Client: The target is inorganic diphosphatase from Labilibaculum: MTYWDILDEFIKSNKLVIDRKKGTTHPKYENMIYPVDYGFIANTKSMDGGGIDIFIGEEKEKKINGIICIADRIKNDSEIKIIYGCSEKEIEVVLYFLNNSDYMKAIFINHDNNS

The starting minibinder is: SKKEKKKLKKEYKELQKKMKKLRKLIKEVQESEDSDSEEGQELWLDLVAEYAEFAQQHMKVQELLAQ

Predicted structure:
């Protein structure tokens, strides 16, 4: 049983709640266009007290591509977000978007180390 | 200075104009017949990345104007 197997159990055992659709902007942060669907896994817990966040791409076969580890200078925190069902291009754009300022930086940890 | 603020205000307006046009194009590509194709998805994602770049520049100029 691996770290990835446990995350997969979270996804299989709980509902995925989408609260930001691909292509929409946030009401407060109009400069954010979501490159993929974004939401959380119900009945899980993250650092902010809400569910574990997840980006869900357009790949027909859904699998965990990996996680993003975020360091946020405004919130003074660090958290993870799951990358699920994303193409390489979708992952690239998500990372670009998250790394596009000095207020927040993100690294991607790939599920599949055998490339 | 007055000259620097005037230049920044002009840049701010130009960025807003570019972002508005790009947002319309992003929506049009998303709604197009080719939106589900690999080429359509790649185009859409490229436009979203470009929009993010202009939005960052716009936010930085806005912060400088607020000083």
């Amino acid at each position: 049983m691996t770290y990835w197997d446990i995350l997969d159990e979270f996804i299989k055992s709980n509902k995925l709640v989408i609260d930001r659709k691909k292509g929409t902007t946030h009401p407060k942060y109009e400069n954010m266009i979501y490159p993929v669907d974004y939401g959380f896994i119900a009945n899980t817990k993250s650092m902010d007290g809400g569910g574990i966040d997840i980006f869900i791409g357009e790949e027909k076969e859904k699998k965990i591509n990996g996680i993003i580890c975020i360091a946020d200078r405004i919130k003074n925190d660090s958290e993870i977000k799951i990358i699920y069902g994303c193409s390489e291009k979708e992952i690239e754009v998500v990372l670009y978007f998250l790394n596009n300022s000095d207020y927040m930086k993100a690294i991607f940890i790939n599920h599949d180390n055998n490339s | 200075s007055k000259k620097e603020k005037k230049k920044l205000k002009k840049e701010y307006k130009e960025l807003q104009k570019k972002m508005k046009k790009l947002r319309k194009l992003i929506k049009e590509v998303q709604e197009s017949e080719d939106s589900d194709s690999e080429e359509g998805q790649e185009l859409w994602l490229d436009l979203v990345a470009e929009y993010a770049e202009f939005a960052q520049q716009h936010m930085k100029v806005q912060e400088l104007l607020a000083q």

Consultant: All structures and binding effects here are computational predictions, with no experimental measurement behind them.

Client: In the first trial, should I expect the binder edit Ala55Gly to leave binding intact, or change it?

Consultant: Change it, for the better, the predictions say. Ala55, in the binder's second helix, makes no lasting contact, while glycine grazes target Asn31. Losing the methyl may let the helix sit closer. This becomes the reference, the design to beat.

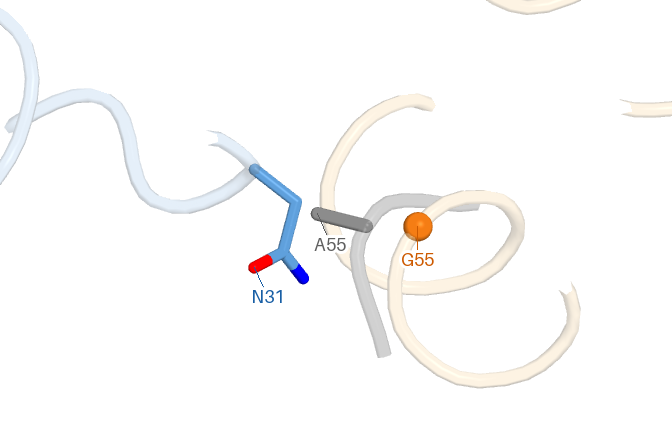
Ala55Gly beside target Asn31, with the old side chain gray, the new orange and target residues blue. Each close-up shows one of several predicted models, with close polar atoms joined by dashes; some don't hold up in repeat predictions, and the text doesn't count them.

Client: Does Trp44Val+Tyr51Leu+Gly55Thr impair binding?

Consultant: Yes, predicted binding is badly impaired, with no reliable placement. In the reference, Trp44 rests against the target's loop residues Lys22, Gly23, Ile33 and Pro35, and Tyr51 against Asn31 and Ile33. Losing both aromatics while enlarging position 55 may spoil the fit.

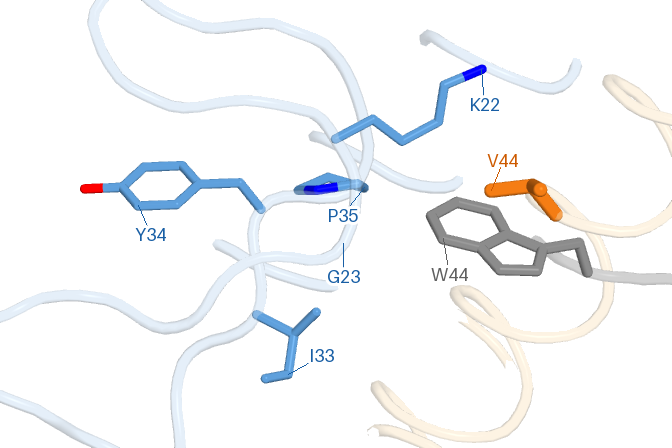
Trp44Val with target Lys22, Gly23, Ile33 and Pro35.

Client: Is binding better after Met19Lys+Glu42Gln+Met59Lys, or not?

Consultant: Not. It's predicted to be far worse, with no clear binding mode. Both methionines brush target Asn31, and Glu42 brushes target Lys89. Such light contacts explain little, though the added positive charge may be unwelcome.

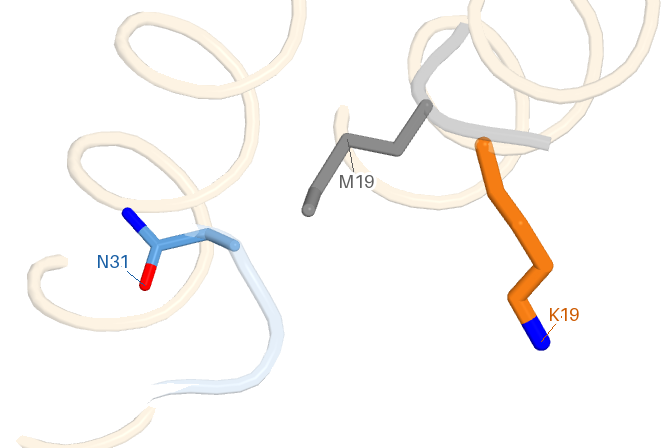
Met19Lys near target Asn31, overlaid on the earlier design's pose.

Client: How would Gln56His change the interaction?

Consultant: It would weaken it greatly in the model, leaving the docking uncertain. Gln56 lies against target Asn100 and Ser101, and a rigid ring may not fit where the flexible amide does.

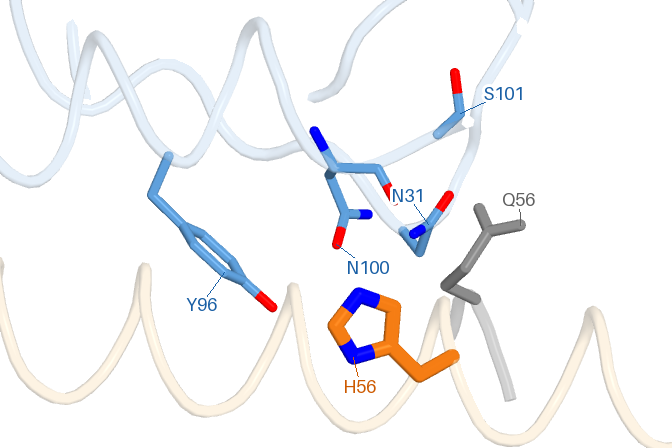
Gln56His near target Tyr96, Asn100 and Ser101, overlaid on the earlier pose.

Client: Does Lys27Arg bring about stronger binding than the reference's?

Consultant: No, predicted binding weakens. Neither side chain at this first-helix position steadily touches the target, so the contacts offer no explanation.

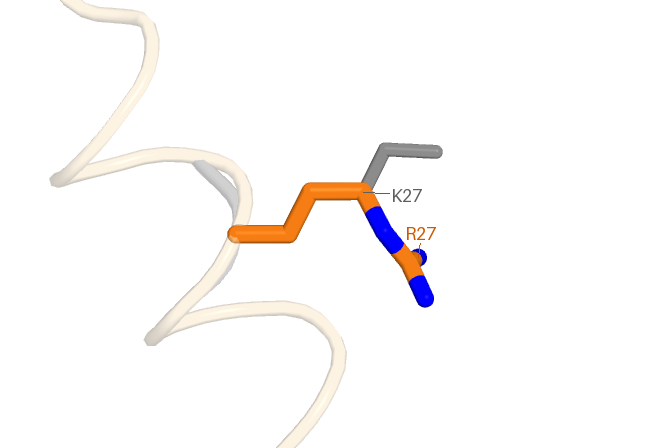
Lys27Arg, with no target residue close enough to draw.

Client: What's the verdict on Tyr51Phe?

Consultant: Unfavourable, with much weaker predicted binding and no dependable pose. Tyr51 leans on target Asn31 and Ile33. Phenylalanine keeps the ring, which suggests the hydroxyl matters against this partly polar loop.

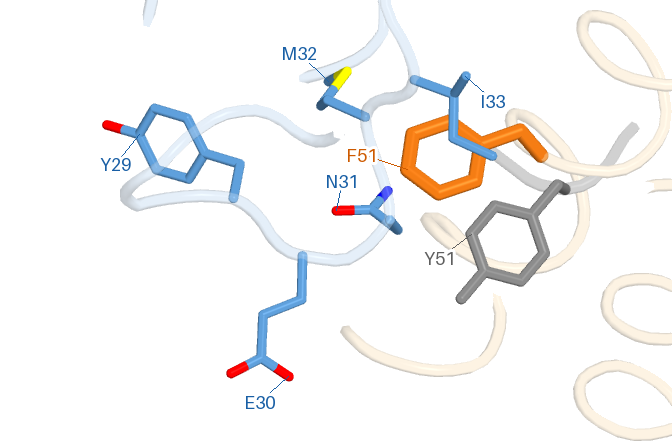
Tyr51Phe near target Glu30, Asn31 and Ile33, overlaid on the earlier pose.

Client: Should I expect Arg23Met+Gln41His+Ala52Leu to leave binding intact, or change it?

Consultant: Change it, much for the worse: the prediction settles on no arrangement. In the reference, Arg23 touches target Ile33, Gln41 hydrogen-bonds to target Lys22, and Ala52 has backbone hydrogen bonds with target Asn31 and Asn100. Blame can't be divided among the edits.

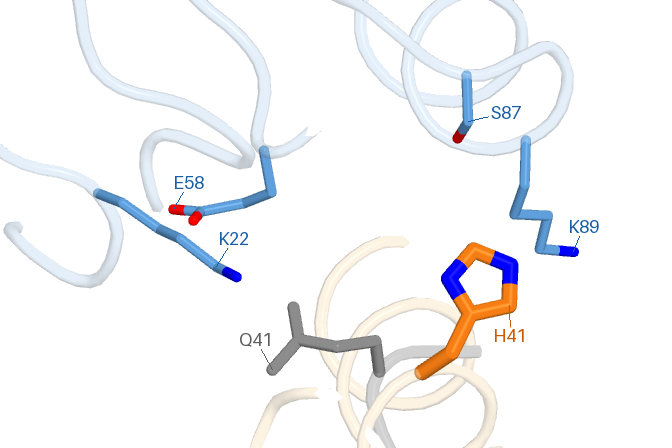
Gln41His near target Lys22, Glu58 and Lys89, overlaid on the earlier pose.

Client: Does Glu42Tyr+Leu45Ile+Glu53Arg+Met59Phe impair binding?

Consultant: Yes, severely, according to the model, which can't place the binder with confidence. Leu45 nestles among target Pro35, Lys89, Glu90 and Val93, while the other replaced residues only skim the surface. Isoleucine branches nearer the backbone and may fit poorly, but it isn't tested alone.

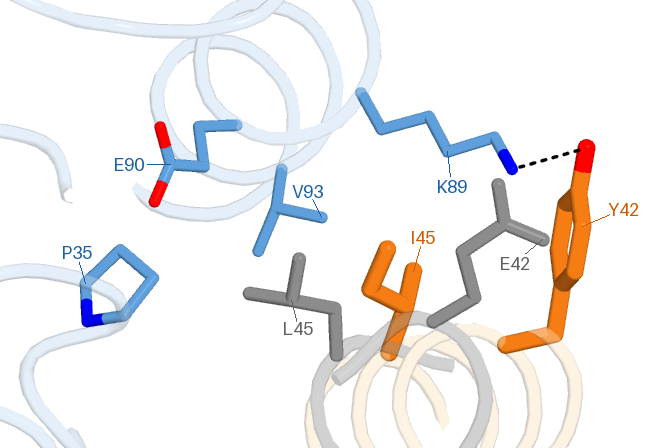
Leu45Ile and Glu42Tyr with target Pro35, Lys89, Glu90 and Val93.

Client: Is binding better after Val29Ile+Trp44Phe+Ala52Leu+Gly55Ala, or not?

Consultant: Not. It's computed to be far worse, and the pose is unresolved. Val29 has no regular target contact, but the other edits shrink the ring against the target's loops, enlarge position 52 and undo the helpful glycine. Any could contribute.

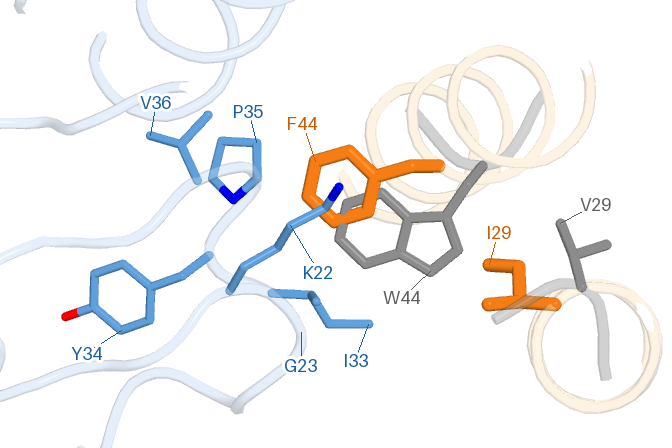
Trp44Phe and Val29Ile, with target Lys22, Gly23, Ile33 and Pro35, overlaid on the earlier pose.

Client: How would Arg23Lys+Leu45Val+Asp46Tyr change the interaction?

Consultant: It would weaken it sharply, with no credible complex predicted. Tyrosine can't keep Asp46's salt bridge to target Lys89, and the shorter side chains at 45 and 23 may fall short of target Val93 and Ile33, respectively.

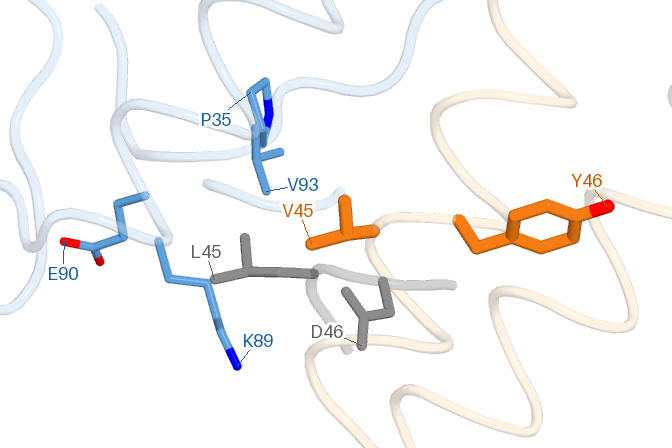
Leu45Val and Asp46Tyr with target Pro35, Lys89, Glu90 and Val93.

Client: Does Arg23Tyr+Ile26Phe+Ala49Leu+Met59His bring about stronger binding than the reference's?

Consultant: No, modelled binding weakens greatly, and the binder's position is unclear. Arg23 and Ile26 both meet target Ile33, where two rings could be crowded. Ala49's contact with target Tyr96 and Met59's faint one with Asn31 are also in play, so the cause stays open.

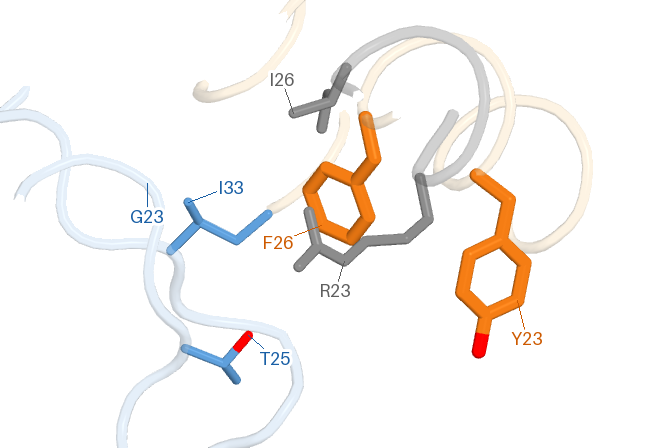
Ile26Phe and Arg23Tyr near target Gly23, Thr25 and Ile33, overlaid on the earlier pose.

Client: What's the verdict on Gln41Arg+Glu53Ala+Gln56His?

Consultant: Unfavourable, with far weaker predicted binding and no trustworthy pose. The edits replace Gln41, bonded to target Lys22, and Glu53, which grazes target Tyr96 and Asn100. But Gln56His alone does similar damage, so this says little about them.

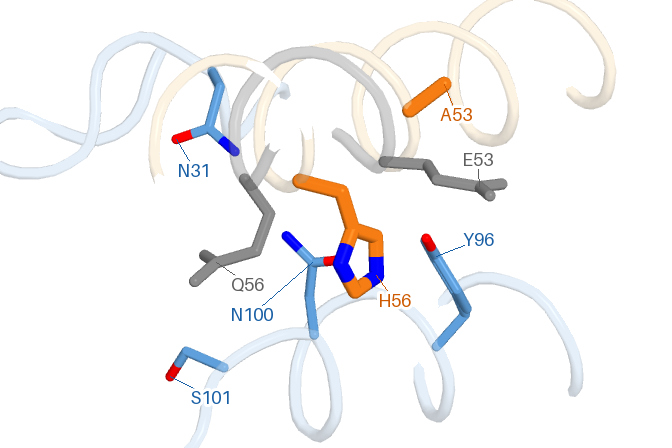
Gln56His and Glu53Ala near target Tyr96, Asn100 and Ser101, overlaid on the earlier pose.

Client: Should I expect Gln41Arg+Ala49Tyr+His58Gln to leave binding intact, or change it?

Consultant: Change it, for the better, in the predictions. Ala49 reaches only target Tyr96, whereas tyrosine spreads across Glu92, Val93 and Tyr96, plausibly covering more of that helix. Position 41 trades its hydrogen bond to target Lys22 for packing against Glu58, and binder position 58 stays out of contact. Elsewhere, binder Gln56 gains a hydrogen bond to target Tyr96, Gln30 bonds to Lys22's backbone, and Met19 settles against Asn31. The edits share the credit, and all enter the reference.

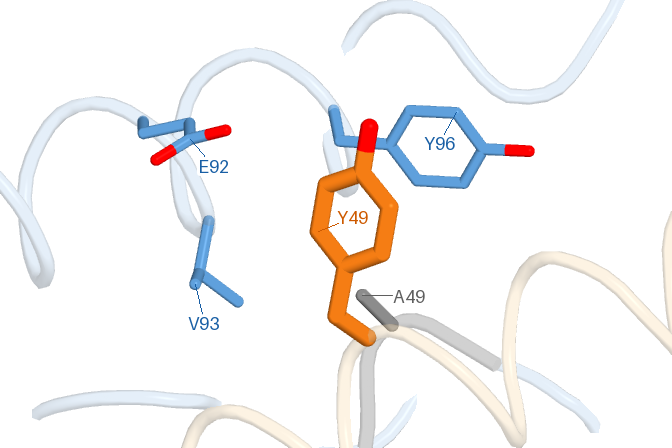
Ala49Tyr with target Glu92, Val93 and Tyr96.

Client: Does Met19Leu+Glu42Asp+Gln56His impair binding?

Consultant: Yes, heavily, and the prediction finds no firm placement. Met19's packing against target Asn31 and Glu42's slight touch on Lys89 are at stake, but the likeliest culprit is replacing Gln56, now bonded to target Tyr96.

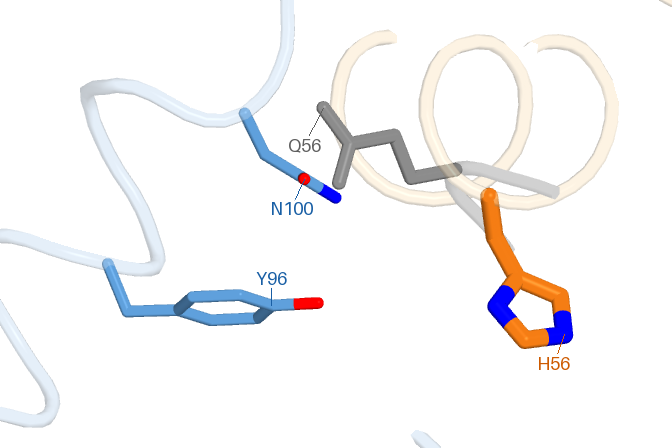
Gln56His with target Tyr96 and Asn100.

Client: Is binding better after Leu45Lys+Tyr49Leu+Tyr51Leu, or not?

Consultant: Not. It's expected to be far worse, with the docking in doubt. Lysine would put a positive charge beside target Lys89 and Val93. The leucines remove rings from the target's helix and loop, along with the hydrogen bond Tyr51 now makes to the backbone of target Glu30.

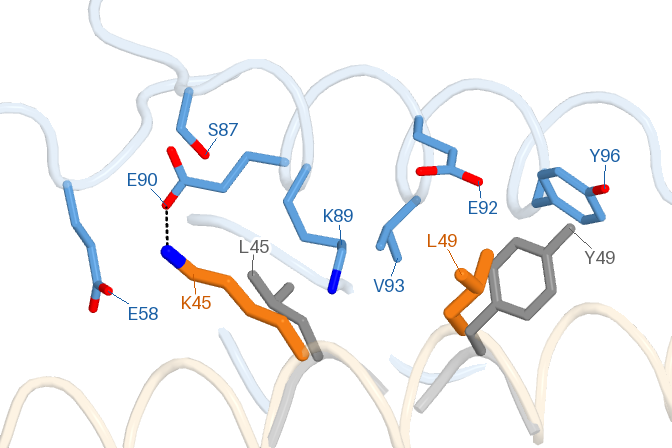
Leu45Lys and Tyr49Leu with target Lys89, Glu90, Val93 and Tyr96.

Client: How would Gln56His alone change the current reference's interaction?

Consultant: It would weaken it greatly, again without a convincing predicted pose. Histidine fails whether the glutamine lies against target Asn100 or bonds to Tyr96, suggesting that this site needs the amide's shape and reach.

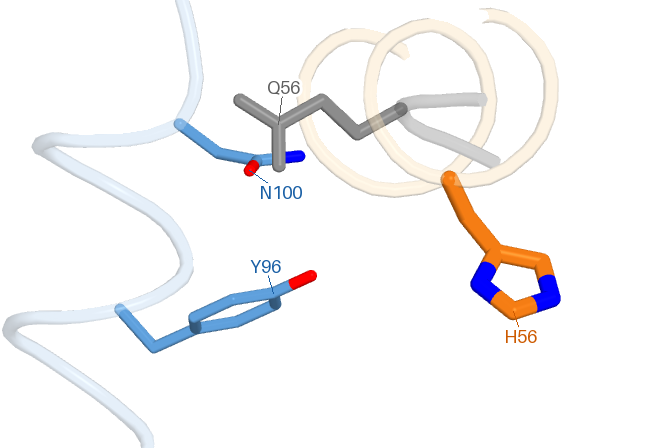
Gln56His beside target Tyr96 and Asn100.

Client: Does Lys27Arg+Glu42Asp+Trp44Tyr+Ala52Leu bring about stronger binding than the reference's?

Consultant: Yes, much stronger binding is predicted, and all four edits are kept. Tyr44 gives up tryptophan's contact with target Ile33 but still lies against Lys22, Gly23 and Pro35, and adds hydrogen bonds to the backbone of Gly23, Tyr34 and Pro35. Leu52 extends alanine's contact with target Tyr96 to Met32 and Phe97, a hydrophobic patch suited to leucine. Asp42 turns a faint touch on target Lys89 into a salt bridge. Position 27 still makes no steady contact. Elsewhere, binder Arg23 pairs with target Glu30, Val48 reaches Pro35, and Met59 rests on Asn31.

No edit can take sole credit. Leu52, Asp42 and Arg27 all appear in earlier losing designs, so their effects may depend on what accompanies them.

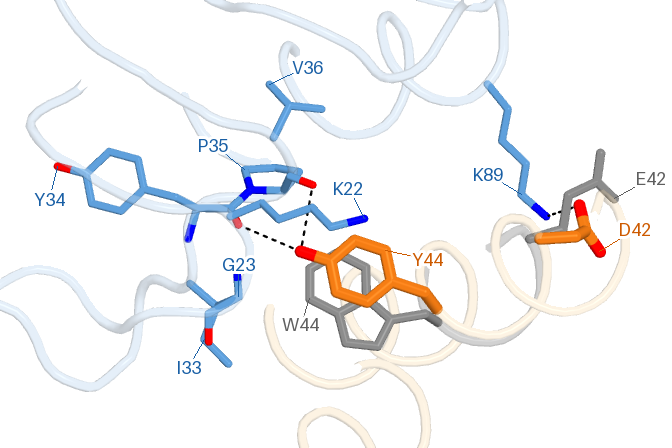
Trp44Tyr and Glu42Asp with target Lys22, Gly23, Tyr34, Pro35 and Lys89.

Client: Which design is best overall?

Consultant: That last one, with a confident modelled interface and far better predicted binding than the start. It carries Lys27Arg+Gln41Arg+Glu42Asp+Trp44Tyr+Ala49Tyr+Ala52Leu+Ala55Gly+His58Gln.

Its sequence is: SKKEKKKLKKEYKELQKKMKKLRKLIREVQESEDSDSEEGRDLYLDLVYEYLEFGQQQMKVQELLAQ

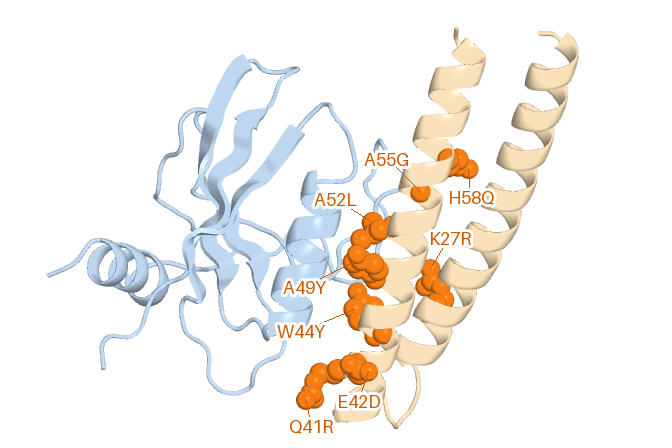
The final complex, with the target pale blue, the binder pale orange and side chains that differ from the start as orange spheres.

Client: What does this target want from a binder?

Consultant: The predictions favour an interface carried mainly by the binder's second helix. Against the target's loops, they favour tyrosines at 44 and 51, which both pack and hydrogen-bond to backbone. Against its hydrophobic surfaces, they favour Leu45 and Tyr49 at Val93, Val48 at Ile33 and Pro35, and Leu52 at Met32, Tyr96 and Phe97. Charges should be complementary, with binder Asp42 and Asp46 facing target Lys89, and Arg23 facing Glu30. Position 55 appears to prefer glycine, and 56 glutamine.

The clearest things to avoid are histidine at 56 and losing the hydroxyl at 51, each very costly alone in the predictions. Replacing Leu45 or Met59 also looks risky, though that evidence comes only from combined edits.